The surface this binder covers is mostly helical, mixing tryptophans, leucines and an isoleucine with charged glutamates and arginines, alongside a short stretch of strand. It belongs to a RelE/ParE family toxin from a gammaproteobacterial type II toxin-antitoxin system, and the binder is a nanobody. None of these designs has been made or tested; structures and outcomes alike are computed.

Target sequence: MATLILHPEAEDDLERIWRLDRWAASRLIALLEEFEGNEGLLDRLSQNFFHREPPGQFDVQYWIEVRDTGRNVFRLKVWDANDQLLPYRVIYAYKPIEDEYHILAIAPREWDYDLEHKLSKRILQAYDEL

Starting nanobody: QVQLVETGGGLVQTGGSLRLSCKASGRYLFSYDMGWFRQAPGKERDFVAKIDSVDGSTTYADSVKGRFTISRDNASNMVYLLMNNLKPEDTAVYYCAADFGILPGRTSPSDFDYWGQGTQVTVSS

This is the structural model for those sequences.
Amino acid sequence: MATLILHPEAEDDLERIWRLDRWAASRLIALLEEFEGNEGLLDRLSQNFFHREPPGQFDVQYWIEVRDTGRNVFRLKVWDANDQLLPYRVIYAYKPIEDEYHILAIAPREWDYDLEHKLSKRILQAYDEL
Amino acid sequence: QVQLVETGGGLVQTGGSLRLSCKASGRYLFSYDMGWFRQAPGKERDFVAKIDSVDGSTTYADSVKGRFTISRDNASNMVYLLMNNLKPEDTAVYYCAADFGILPGRTSPSDFDYWGQGTQVTVSS
Repeated sequence: MATLILHPEAEDDLERIWRLDRWAASRLIALLEEFEGNEGLLDRLSQNFFHREPPGQFDVQYWIEVRDTGRNVFRLKVWDANDQLLPYRVIYAYKPIEDEYHILAIAPREWDYDLEHKLSKRILQAYDEL
Repeated sequence: QVQLVETGGGLVQTGGSLRLSCKASGRYLFSYDMGWFRQAPGKERDFVAKIDSVDGSTTYADSVKGRFTISRDNASNMVYLLMNNLKPEDTAVYYCAADFGILPGRTSPSDFDYWGQGTQVTVSS
């Protein structure tokens, strides 16, 4: 059975977004809750996939540079009800043996997957402690 | 899913004070407005107080303004209701409640999705 686990640091990220942009945070919360309640939808997070159906559009891609280091990490883009891409990226790990999806960060798009950024180092450290 | 558990109710004399506590558990607690409602026997559930999830602003029913204070400690996931200068008409079961904080100004019981079991407050003469 697949499960979704929100890392404490990702929860902190989401709380910050709630205070700055509660409409974007609310869309992200709603989508995460849909994943928690729908195993079929959650299974879409295990591989590259662009989802166009309810509960809304999202795009799953491997984080290639990190995957090349042996880490099974993904990036998720999310659209709102007005077909506008949210300015945040959900970063998560998939643990296939445990069938667990660990949300490690909710990052602003300006971070742009920069491996030298402190947020990238935070994410990889969180991954390595799994 | 949010779970709420109230404590601190009891018997108190007119003019006395009580502090009610509500422990919240669950996911995304930061996104919920937290409130207190009360229900006297044979009456509908009435709004008492609410604290906003974004800016911490507070709203009170007219009947309790200046006597009751709602507060929230996000680190411990606790919500409090300090009740001063209690009157017999404050006698009721008090409920902690949570409403997803996307819309401001919501104080109706029907707006709140999660509820505690309630704690009895009895104010004697």

Numbering runs sequentially along each chain, with no antibody scheme. In the binder's CDR1 loop, Arg27 forms a salt bridge with target Glu36, Tyr28 lies against target Leu6, Leu14, Ile29, Leu32 and Glu33, and Phe30 and Ser31 meet target Trp18. In CDR2, Ser53 and Val54 also reach that tryptophan. In CDR3, Phe100 through Leu103 cover target Trp18, Arg22, Trp23, Ser26 and Ile29. Each round mutates the current lead, the best design so far.

Round 1 tries R27G and I102G. Against the starting design, they are predicted to leave a far poorer binder. Besides its salt bridge, Arg27 hydrogen-bonds to the backbone of target Leu4, while Ile102 rests on target Arg22, Trp23 and Ser26. The variant has no reliable pose, plausibly because the glycines strip side chains from two separate parts of the interface.

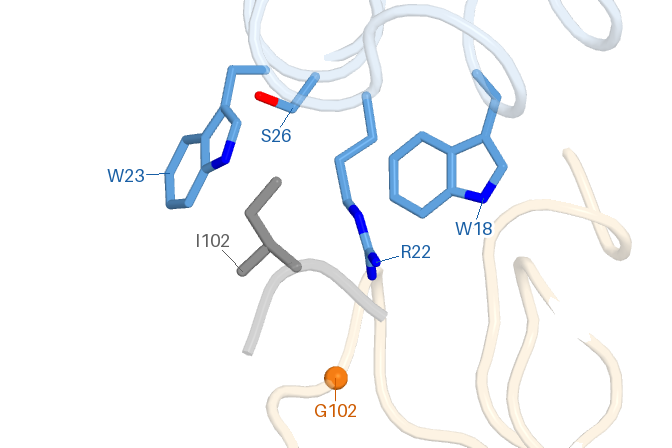
I102G overlaid on the earlier pose, with the old side chain gray, the new residue orange, and target Trp18, Arg22, Trp23 and Ser26 blue. Throughout, dashed lines are the polar contacts of just the one model drawn; the text goes by what most predictions agree on, which may be fewer bonds.

Round 2 brings I102L and L103Y, which I'd call a predicted winner for binding. Leu102 keeps target Arg22 and Trp23 but gives up Ser26, and Tyr103 takes over the contact with Trp23. Binder Arg27 loses its bond to target Leu4. An aromatic ring may suit the tryptophan better than leucine does, though neither mutation is tested alone. Both carry forward.

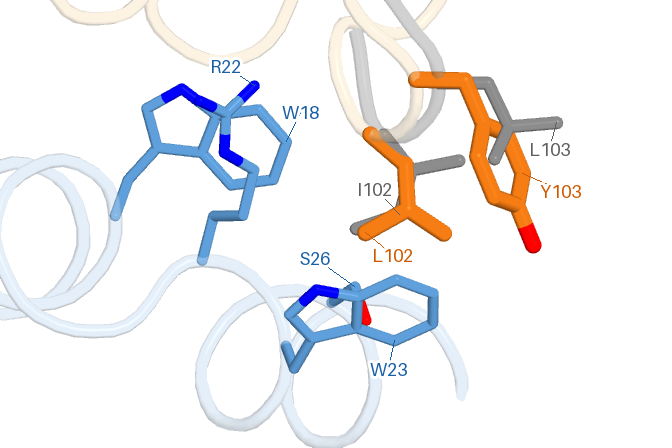
I102L and L103Y beside target Trp18, Arg22, Trp23 and Ser26.

In round 3, after Y28L and F30M, the binder is expected to hold the target far more loosely than the current lead does. Tyr28 covers the leucine-rich patch and hydrogen-bonds to target Glu36, while Phe30 touches target Glu11, Leu14, Glu15, Trp18 and Ile29. No convincing pose emerges. The replacements are still hydrophobic, so ring shape or the hydrogen bond may be what is missing.

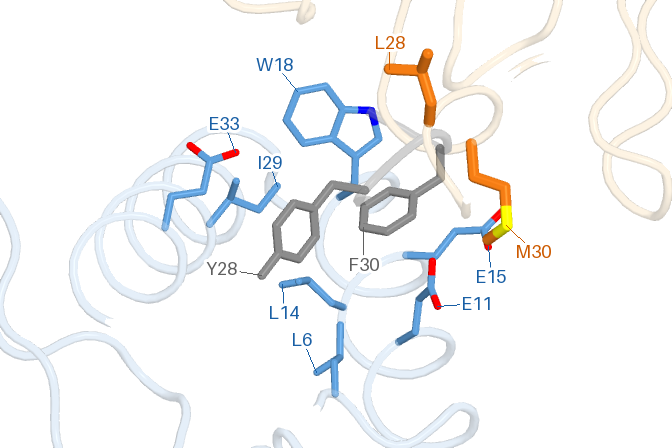
Y28L and F30M overlaid on the earlier pose, near target Leu6, Leu14, Trp18 and Ile29.

With R27N and F30M in round 4, predicted binding weakens sharply, and the binder cannot be placed with confidence. Neutral asparagine cannot reproduce Arg27's salt bridge to target Glu36, and methionine lacks the flat face that Phe30 offers target Leu14 and Trp18. F30M is shared with the previous round, which makes it suspect without isolating it.

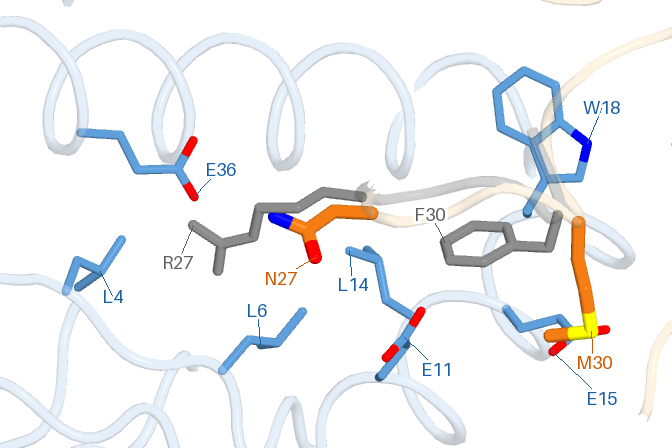
R27N and F30M overlaid on the earlier pose, near target Leu4, Leu14, Trp18 and Glu36.

Round 5 pairs R27Y with S31W and is predicted to give a much poorer binder than the current lead. Tyrosine removes the charge facing target Glu36, and tryptophan puts a bulky ring where little Ser31 meets target Trp18. Crowding is a reasonable guess, but there is no trustworthy pose to check it against.

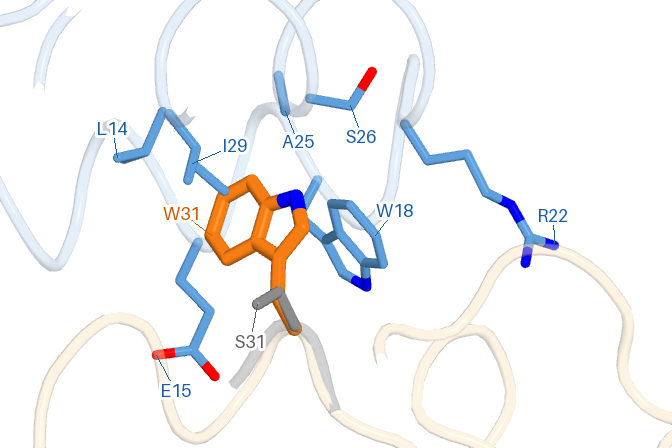
S31W overlaid on the earlier pose, near target Trp18, Arg22, Ser26 and Ile29.

Round 6 introduces D52L and F100R, a pair I'd call a winner for predicted binding. Phe100 lies on target Trp18 and Ser26, whereas Arg100 keeps Trp18 and adds a salt bridge to target Glu33. Binder Leu102 gains target Trp18 and takes over from Gly101 in making a backbone hydrogen bond to target Arg22, and Tyr28 settles against target Glu36. Arginine seems well suited, with a long stem for the ring and a charged tip for the acid. Position 52 in CDR2 makes no lasting contact either way, but could contribute indirectly. Both mutations join the lead.

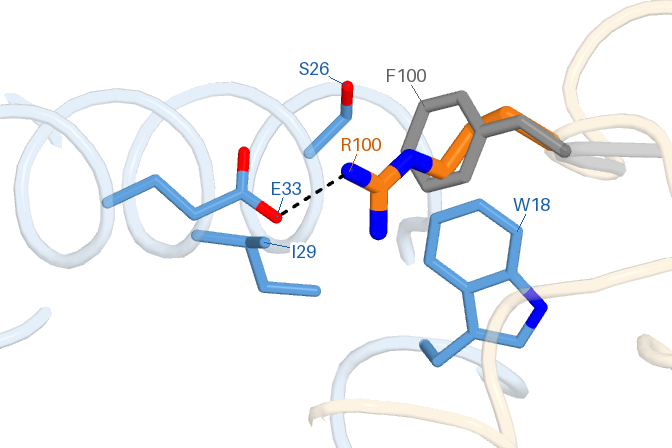
F100R among target Trp18, Ser26, Ile29 and Glu33.

After S31I and L102V in round 7, the modelled grip is looser than the current lead's. Ile31 adds target Ile29 to the existing Trp18 contact. The shorter Val102 keeps its backbone bond but no longer packs against target Arg22 and Ser26, both of which Leu102 now reaches. Tyr28 also loses packing with target Leu32 and Glu36, as does Ser53 with Trp18. These losses apparently outweigh the gain.

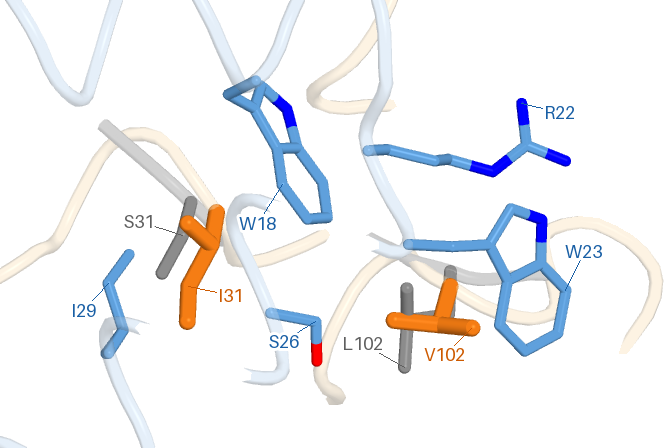
S31I and L102V with target Trp18, Arg22, Trp23, Ser26 and Ile29.

With V54G and R100S in round 8, computed binding weakens. By now Val54 only grazes target Trp18 and Arg19, and glycine does the same. Ser100, however, loses both the Trp18 contact and the salt bridge to target Glu33, making it the likelier cause. Gly101 regains its bond to target Arg22, but CDR1 loses packing against target Glu11 and Glu36.

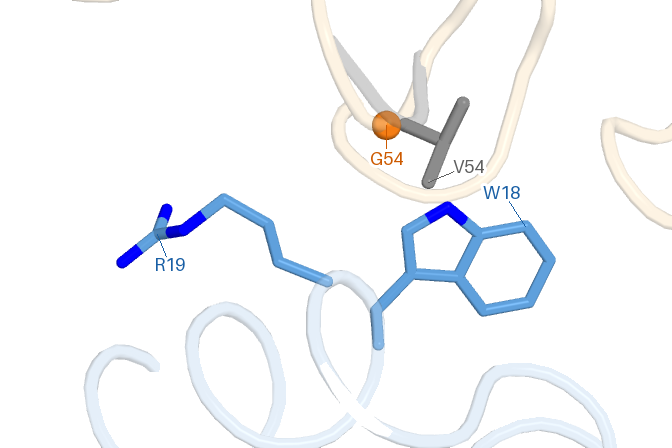
V54G beside target Trp18 and Arg19.

Round 9 makes M34F in CDR1 and D99E in CDR3. Against the current lead, they are predicted to yield a better binder. Neither position touches the target consistently, before or after, so the contacts do not explain the gain. The mutations might help support the loops, but that is speculation. Both are kept.

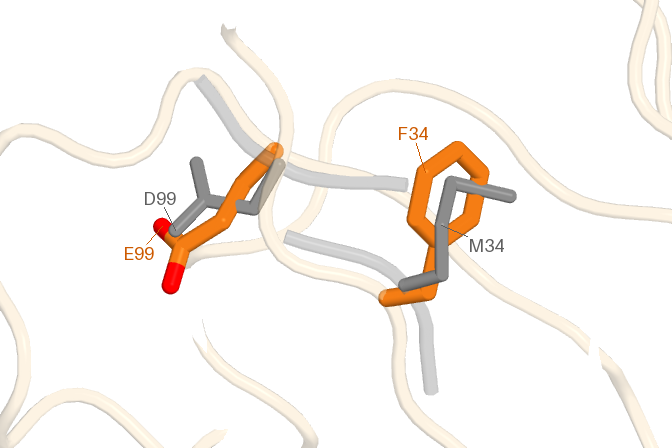
M34F and D99E, with no target residue near enough to draw.

Round 10 tests R27I and F30Y, which I'd call a heavy loser for predicted binding. No dependable pose is found. Isoleucine cannot pair with target Glu36 as Arg27 does, and tyrosine adds a hydroxyl where Phe30 fits among target Leu14, Glu15, Trp18 and Ile29. Burying a hydroxyl without a partner can be costly, so either mutation could be responsible.

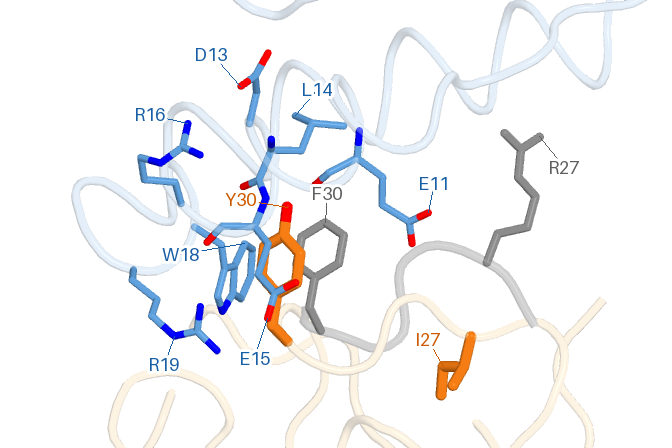
R27I and F30Y overlaid on the earlier pose, near target Glu11, Leu14, Glu15 and Trp18.

After R100N and L102I in round 11, the binder is predicted to hold on more loosely than the current lead. Asn100 loses the salt bridge to target Glu33 and only brushes Trp18. Ile102 retains most of leucine's contacts but misses target Ser26. As in round 8, a short neutral residue at binder position 100 appears to be a poor substitute for arginine.

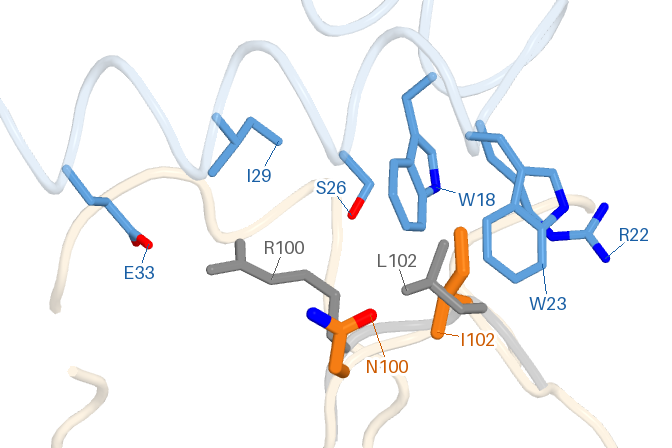
R100N and L102I with target Trp18, Arg22, Trp23, Ser26 and Glu33.

With G101R and Y103H in round 12, modelled binding falls steeply. Gly101 skims target Trp18 and Arg22, and Tyr103 leans on target Trp23, but neither replacement keeps a stable contact. Arg27 recovers its bond to target Leu4, yet Ser53 loses its hydrogen bond to Trp18, Arg100 its packing there, and Leu102 its backbone bond to Arg22. Such widespread changes suggest a shifted CDR3, perhaps because the loop needs glycine's compactness or flexibility.

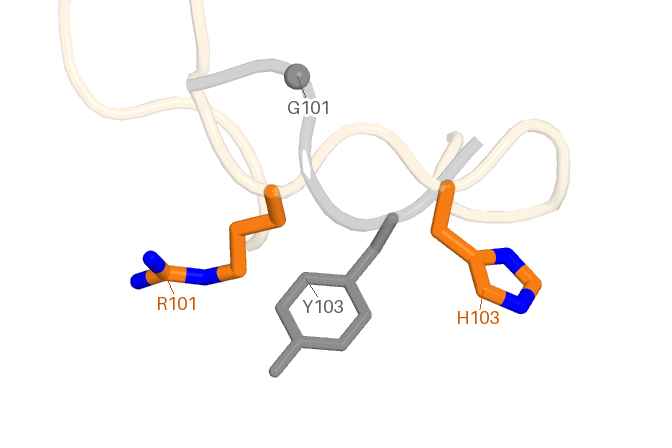
G101R and Y103H, with the old binder overlaid on the new pose and no target residue near enough to draw.

Round 13 combines Y103L and R106G, predicted to leave a poorer binder than the current lead. Leu103 still touches target Trp23, though neighboring Leu102 loses target Trp18. Position 106 in CDR3 has no persistent contact in either form. The result fits the preference for tyrosine suggested by round 2, but R106G could also alter the loop.

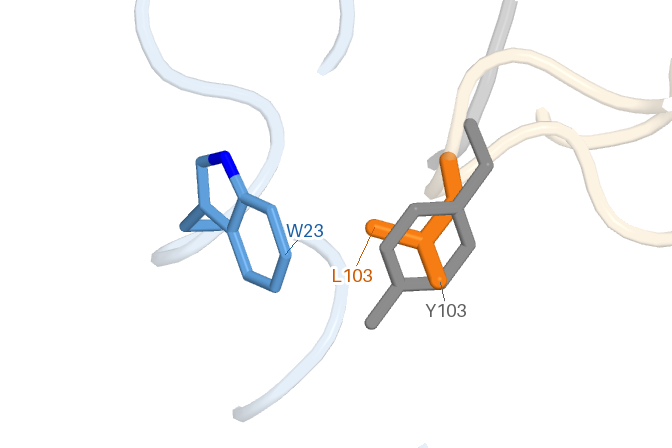
Y103L beside target Trp23.

Round 14 brings Y103T and P104M, which I'd call a predicted loser for binding. Thr103 fails to keep tyrosine's contact with target Trp23, probably because it is too short. Met104, like the proline, only skirts target Arg22, while binder Leu102 stops packing against that arginine. Removing proline's backbone constraint may add to the loss.

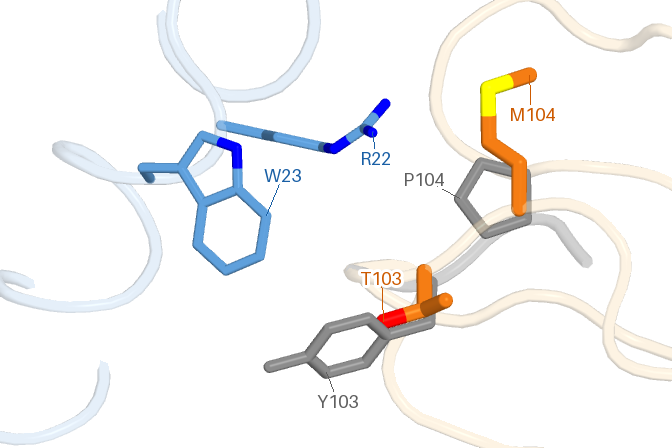
Y103T and P104M near target Arg22 and Trp23.

After Y28F and L102D in round 15, the expected hold is much looser than the current lead's. Phe28 keeps the ring's packing but, lacking the hydroxyl, loses the hydrogen bond to target Glu36. Asp102 makes only glancing contact with target Trp18, Arg22, Trp23 and Ser26 and loses the backbone bond, and Tyr103 comes away from Trp23. Despite the nearby arginine, this site seems to prefer a hydrophobic side chain to an acid.

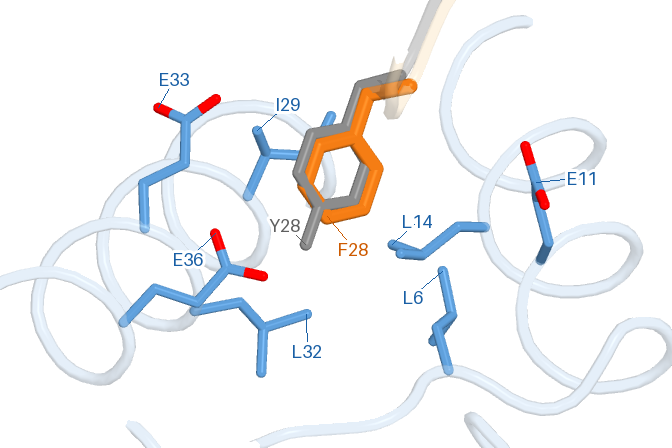
Y28F among target Leu6, Leu14, Ile29, Leu32, Glu33 and Glu36.

With L102S and Y103R in round 16, predicted binding weakens greatly. Leucine's broad contact shrinks to a faint touch between Ser102 and target Arg22, and Arg103 does not hold target Trp23 as tyrosine does. The likely cost is the loss of nonpolar cover over the target's tryptophans.

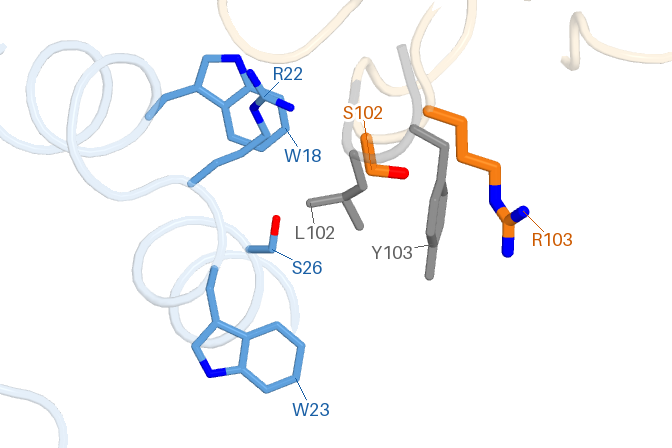
L102S and Y103R with target Trp18, Arg22, Trp23 and Ser26.

The best design overall is the lead from round 9, carrying M34F, D52L, D99E, F100R, I102L and L103Y. It is predicted to bind far better than the start, with a confidently modelled interface.

Final nanobody: QVQLVETGGGLVQTGGSLRLSCKASGRYLFSYDFGWFRQAPGKERDFVAKILSVDGSTTYADSVKGRFTISRDNASNMVYLLMNNLKPEDTAVYYCAAERGLYPGRTSPSDFDYWGQGTQVTVSS

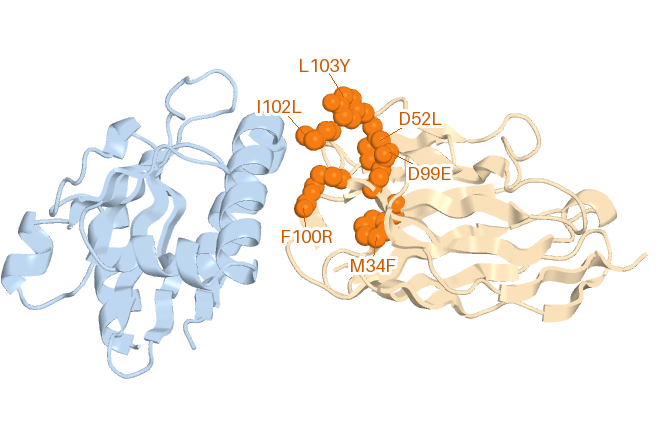
The whole final complex, with the target pale blue, the binder pale orange, and side chains that differ from the start as orange spheres.

The predictions favor a binder that covers the target's hydrophobic residues and meets the neighboring glutamates with arginines. Because mutations come in pairs, each individual preference is an inference. In CDR1, they favor Arg27 for target Glu36, Tyr28 for the leucine-rich patch and a hydrogen bond to Glu36, and Phe30 against target Leu14 and Trp18. Small serines at binder positions 31 and 53 flank that tryptophan. In CDR3, they favor Arg100 spanning target Trp18 and Glu33, glycine at 101, leucine at 102 among target Trp18, Arg22, Trp23 and Ser26, and tyrosine at 103 on Trp23. Binder Phe34, Leu52 and Glu99 accompany predicted gains without steady contacts. The changes to avoid are removing either interface arginine, replacing the CDR1 aromatics at 28 and 30, enlarging positions 31 or 101, and putting short, polar or charged side chains at 102 and 103.